The chemical problem at this site is one of mixed character: aromatic and aliphatic side chains lie next to charged ones, so a binder has to cover nonpolar surface while leaving buried polar groups with partners. The target is an ArnR1-like winged helix-turn-helix domain-containing protein from the Asgard group, possibly just one domain of it, and the binder is a 94-residue helical minibinder. All structures and outcomes here are computed predictions, not experimental measurements.

Target sequence: MAKIDLIRRPSLISPRHLLRYIFFTEMQVEQASKILNTIMKNDGVVKDIDWEKFVLSSRGLYVKVMRKLRDVGLVEKRMGEFRIVEDFSKAMTKLADYWSQIVKSYAEGDRSIEF

Starting binder: SKNMTPEEREEFRRPHALEKVFFNMLFDQIIAGLDDPELARSIRRVLQAFDELEDLSPQEKEELKASIRDLARRLPPIEAKIALAMMLKMIDMS

At the start, the binder's helix 1 lies across the target's Tyr21, Val72, Met92 and Leu95. Helix 2 meets the target's Phe24, helix 4 covers its Trp99, Val103 and Tyr106, and the binder's N-terminal end reaches toward target Asp48 and Trp51. Each variant is compared with the baseline, meaning the best design up to that point.

Isoleucine in place of Leu53, in the binder's helix 2, ranks about level with the baseline. Neither side chain has a steady contact with the target. Near the N-terminus, some like-charge pairings disappear, as does the salt bridge from binder Glu10 to target Arg67. Exchanging similar hydrocarbons away from the interface apparently matters little, and leucine stays.

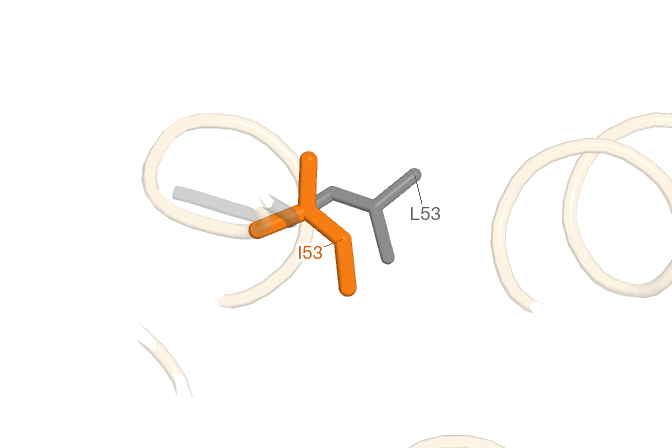
Isoleucine in place of binder Leu53, with no target residue near enough to draw; in the close-ups, old side chains are gray, new ones orange and target residues blue. Each close-up shows one of several predicted models, with close polar atoms joined by dashes; the discussion ignores those that don't recur across predictions.

Tryptophan in place of Leu18, in helix 1, also leaves the ranking essentially unchanged. The leucine rests against the target's Val72, Phe88, Ala91 and Met92. Tryptophan gives up Phe88, keeps the rest and donates a hydrogen bond to the Val72 backbone, while binder Thr5 and Pro6 lose contact with target Trp51. The position evidently has room for a larger residue, but gains and losses may cancel, and the substitution is not kept.

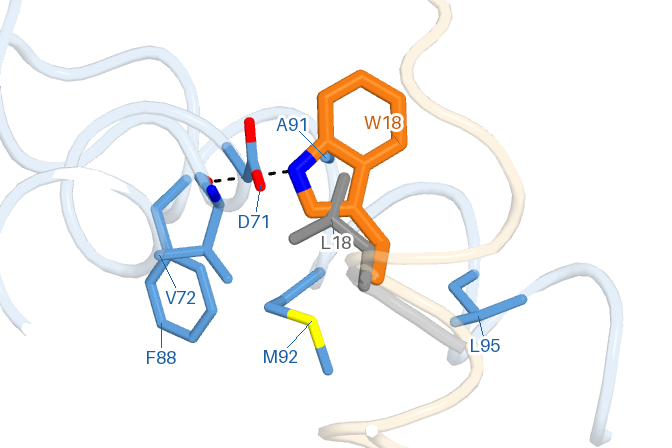
Tryptophan in place of binder Leu18, with target Asp71, Val72, Phe88, Ala91, Met92 and Leu95.

Serine in place of Ala85, in helix 4, is favored by the calculation. Alanine has no lasting contact, whereas serine just grazes the target's Phe115. Elsewhere, binder Glu8 forms a salt bridge with target Arg70 and no longer sits close to the like-charged target Asp48, although the bridge from binder Glu10 to target Arg67 goes. A small hydroxyl may suit the edge of the target's C-terminal tail, but so light a touch does not clearly explain the gain. Ser85 joins the baseline.

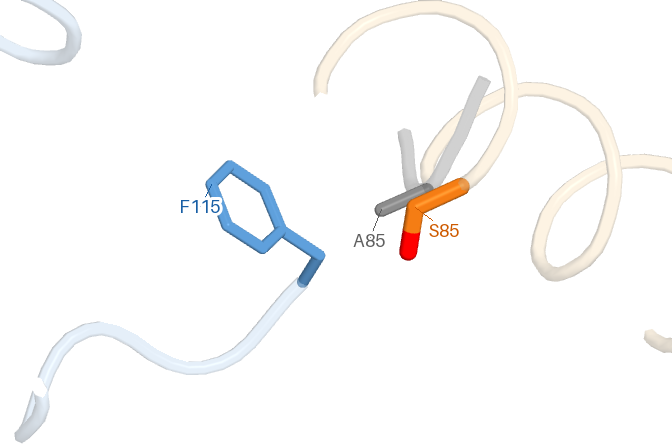
Serine in place of binder Ala85, with target Phe115.

Glutamine in place of Asn3, in the binder's N-terminal loop, ranks lower. Asn3 lies against target Asp48 and uses its backbone to hydrogen bond with target Asp48 and Lys77. Glutamine only brushes those residues and the target's Ile49. The amide is the same, so the extra methylene probably changes how the loop settles, which can cost even backbone bonds. Asparagine is retained.

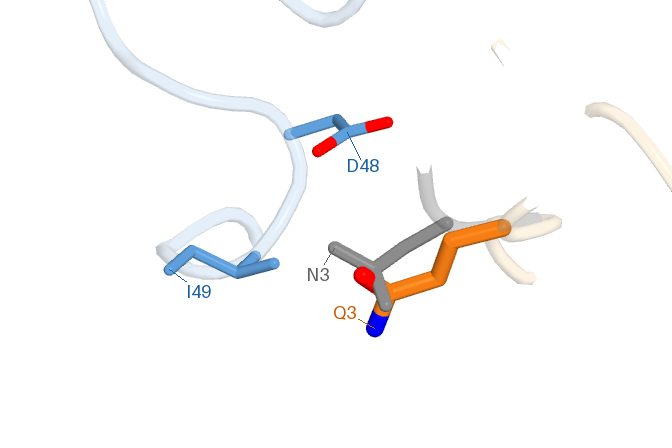
Glutamine in place of binder Asn3, with target Asp48 and Ile49.

Proline in place of Asn24, in helix 1, is strongly disfavored. The asparagine hydrogen bonds to the backbone of target Tyr21 and leans on target Phe24; with proline, the calculation finds no reliable way to place the binder. Proline cannot donate that bond and also tends to disrupt helices. Either effect could be responsible, and this variant cannot separate them.

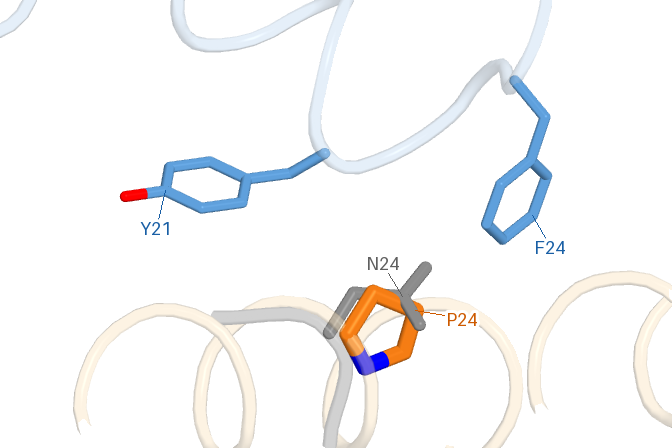
Proline in place of binder Asn24, with target Tyr21 and Phe24.

Glutamine in place of Leu47, in helix 2, ranks far below the baseline. Both residues touch the target's Phe24, but the variant loses the hydrogen bond from binder Asp28 to target Tyr21, along with the contacts of binder Met86 and Lys89 with target Phe115. A polar amide is plausibly a poorer partner for the ring than leucine, with consequences that spread across the interface.

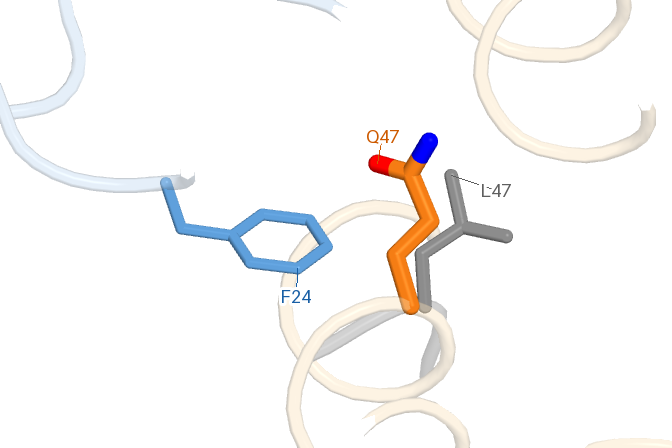
Glutamine in place of binder Leu47, with target Phe24.

With threonine in place of Ile82, in helix 4, the ranking falls steeply. Isoleucine fits among the target's Trp99, Val103, Tyr106 and Phe115. Threonine reaches only Trp99, and the binder shifts position. Both side chains are beta-branched, but threonine is shorter and carries a hydroxyl, so it likely leaves this hydrophobic cluster underfilled.

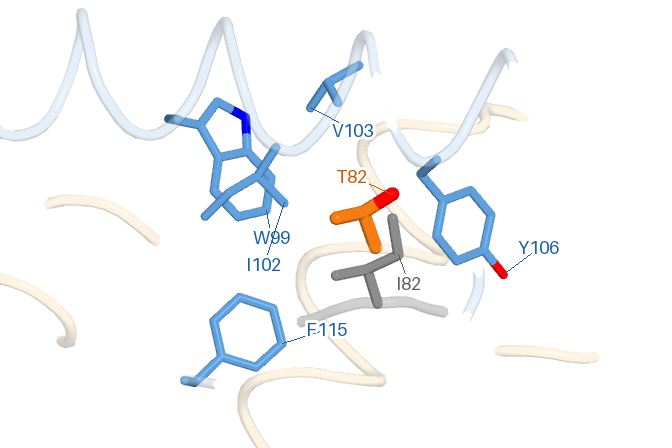
Threonine in place of binder Ile82, with target Trp99, Ile102, Val103, Tyr106 and Phe115.

Tryptophan in place of Glu52, in helix 2, is heavily disfavored by the calculation. Glutamate forms a salt bridge with target Lys64, which the indole hardly reaches, and binder Glu7 also loses its hydrogen bond to target Tyr62. The likely cost is trading a complementary charge for a bulky ring that finds little to pack against.

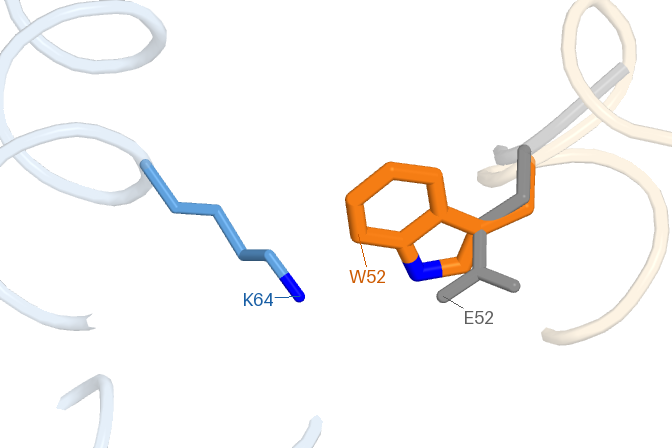
Tryptophan in place of binder Glu52, with target Lys64.

Alanine in place of Leu47 ranks much lower. Its methyl group still touches target Phe24, but the binder moves, and its Thr5 comes away from the target's Asp48, Trp51 and Phe82. Taken with the glutamine variant, this suggests that being nonpolar is not enough here and that leucine's volume matters too. The baseline still carries only Ser85.

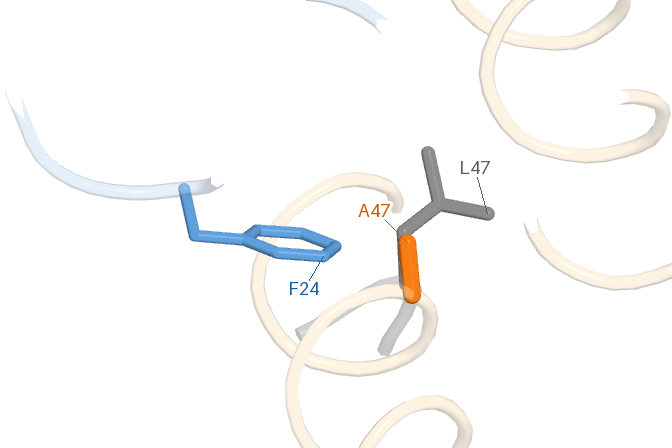
Alanine in place of binder Leu47, with target Phe24.

Arginine in place of Leu18 ranks higher than the baseline. Compared with leucine, it drops target Phe88, keeps target Val72, Ala91 and Met92, and adds a hydrogen bond to the Val72 backbone; binder Met25 loses touch with target Met92. Tryptophan has the same partners without a gain, so the hydrogen bond alone cannot be the explanation. Perhaps arginine's flexible stem fits more easily, or its positive charge suits a carbonyl at the end of a target helix, beside the target's Asp71. Arg18 is carried forward with Ser85.

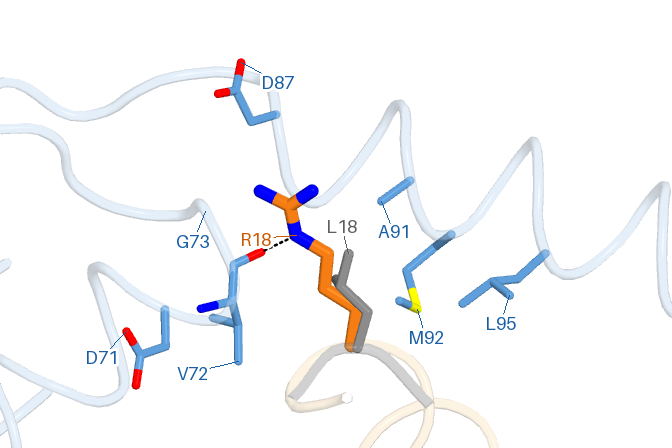
Arginine in place of binder Leu18, with target Asp71, Val72, Gly73, Asp87, Ala91, Met92 and Leu95.

Serine in place of Asp51, in helix 2, drops far down the ranking. Aspartate both touches target Phe24 and forms a salt bridge with target Lys68. Serine keeps the ring contact but loses the bridge, and the binder shifts, giving up N-terminal contacts as well. The charge pair seems to help hold helix 2 in register.

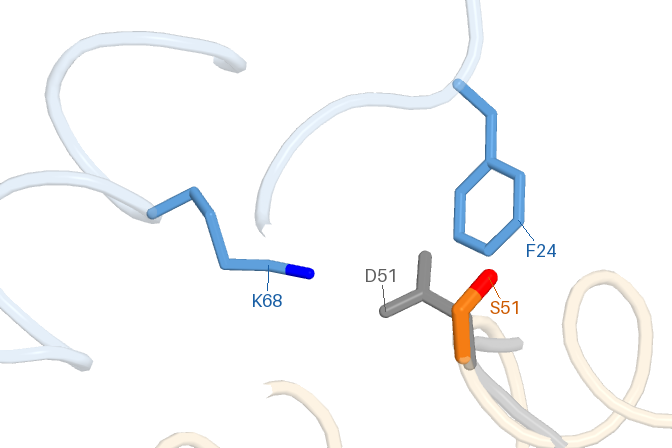
Serine in place of binder Asp51, with target Phe24 and Lys68.

Tyrosine in place of Leu47 is strongly disfavored. Like leucine, it contacts target Phe24. Binder Arg18 gains a hydrogen bond to the backbone of target Asp71, but binder Asn3 and Thr5 lose contacts. Since polar, small and aromatic replacements all touch the ring and all fare badly, that contact does not explain the differences. Leucine's particular shape and hydrophobicity probably count, possibly for the binder's own packing as well.

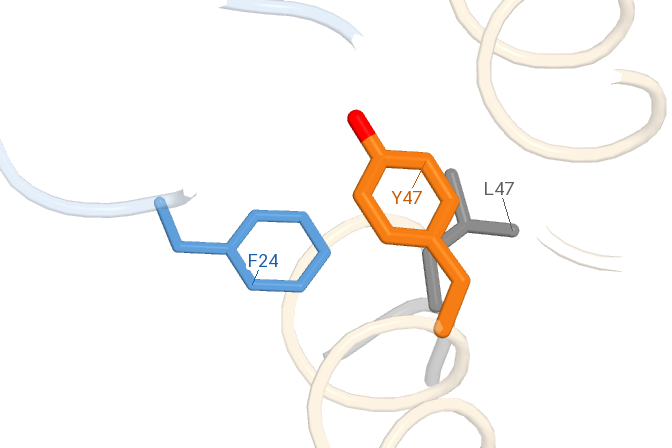
Tyrosine in place of binder Leu47, with target Phe24.

Lysine in place of Asp51 ranks far lower. Where aspartate pairs with target Lys68 and rests on target Phe24, this variant yields no trustworthy arrangement of the complex. Charge reversal would presumably turn attraction into repulsion. Together with the serine result, it points to a need for negative charge here, and Asp51 stays.

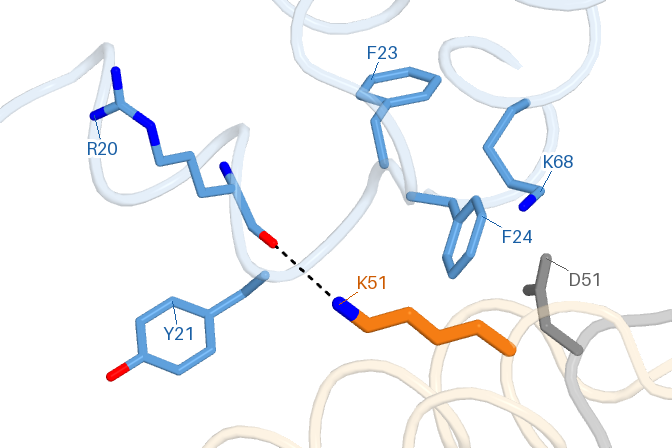
Lysine in place of binder Asp51, with target Arg20, Tyr21, Phe23, Phe24 and Lys68.

Phenylalanine in place of Glu19, in helix 1, is favored over the baseline. Glutamate only skims target Leu95, while the ring packs against both Leu95 and Tyr98 of the target. The binder moves: its Arg13 and Arg14 settle onto target Asp71, its Arg18 bonds to that residue's backbone, and its Asn3 and Thr5 lose contacts. Covering nonpolar surface with a ring instead of a carboxylate is the likely benefit, though the repositioning may contribute. Phe19 joins Arg18 and Ser85 in the baseline.

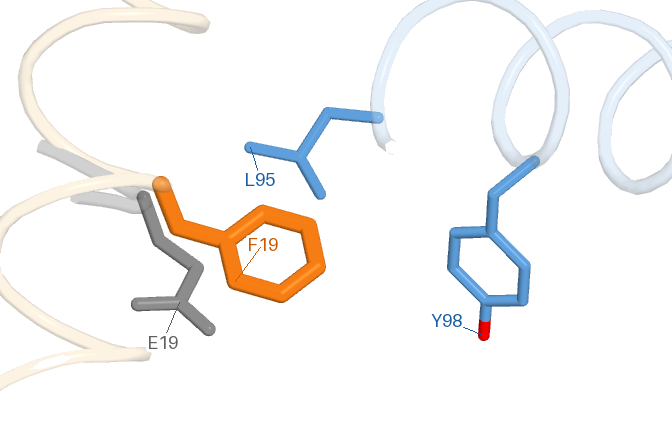
Phenylalanine in place of binder Glu19, with target Leu95 and Tyr98.

Histidine in place of Arg44, in helix 2, makes no real difference to the ranking. Arginine has only a glancing contact with target Phe24, and histidine has no persistent partner on the target. The lost contact probably contributes little, and the baseline keeps arginine.

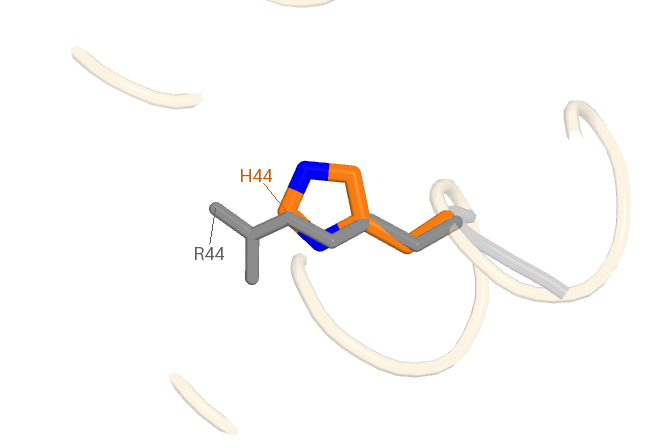
Histidine in place of binder Arg44, with no target residue near enough to draw.

Methionine in place of Pro15, in helix 1, is sharply disfavored. Neither residue makes steady contact with the target, so the effect looks indirect. Binder Arg18 loses its bond to the target's Asp71 backbone, and binder Phe22 and Met25 lose target Ala96 and Ile7, respectively. Binder Lys20 gains a hydrogen bond to the target's Ile22 backbone but comes close to the like-charged target Lys68. Proline may set the local shape of the helix in a way that presents these side chains well, so it is retained.

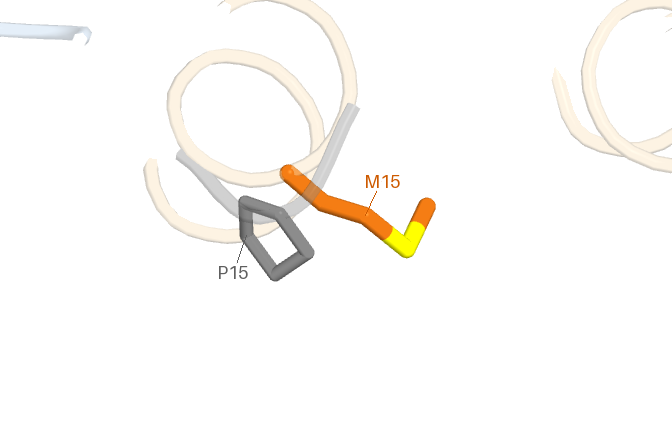
Methionine in place of binder Pro15, with no target residue near enough to draw.

The best design overall has arginine in place of Leu18, phenylalanine in place of Glu19 and serine in place of Ala85. It ranks far above the start, with a confidently predicted interface. In this complex, binder Ser85 packs against target Phe115 and hydrogen bonds to the backbone of target Glu114.

Final binder: SKNMTPEEREEFRRPHARFKVFFNMLFDQIIAGLDDPELARSIRRVLQAFDELEDLSPQEKEELKASIRDLARRLPPIEAKIALSMMLKMIDMS

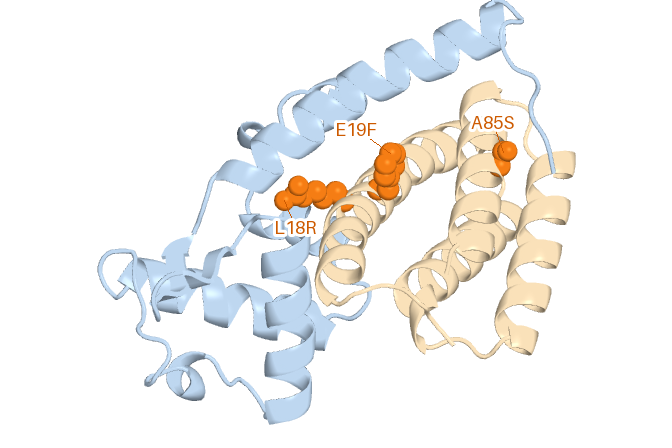
The whole final complex, with the target pale blue, the binder pale orange and the side chains that differ from the start as orange spheres.

For this target, the predictions favor broad hydrophobic coverage of its Leu95, Tyr98, Trp99, Val103 and Tyr106. On the binder, that means an aromatic ring at 19 and a full-sized aliphatic residue at 82. Binder Val21, Phe22, Met25 and Leu26 also provide nonpolar contacts in the model, though they are never varied. Around the target's Phe24, the predictions favor binder Leu47, Asn24 bonding to the target's Tyr21 backbone, and a carboxylate at 51 facing target Lys68, with another at 52 preferred over tryptophan. Toward the edges, they favor arginine at binder position 18 for the target's Asp71 and Val72 backbone, and serine at 85 beside the target's tail.

The calculation argues against removing those acidic side chains, shrinking Ile82, lengthening Asn3, putting proline at 24, or giving position 47 a small, polar or aromatic residue. It also cautions against treating a residue such as binder Pro15 as free to change just because it does not touch the target.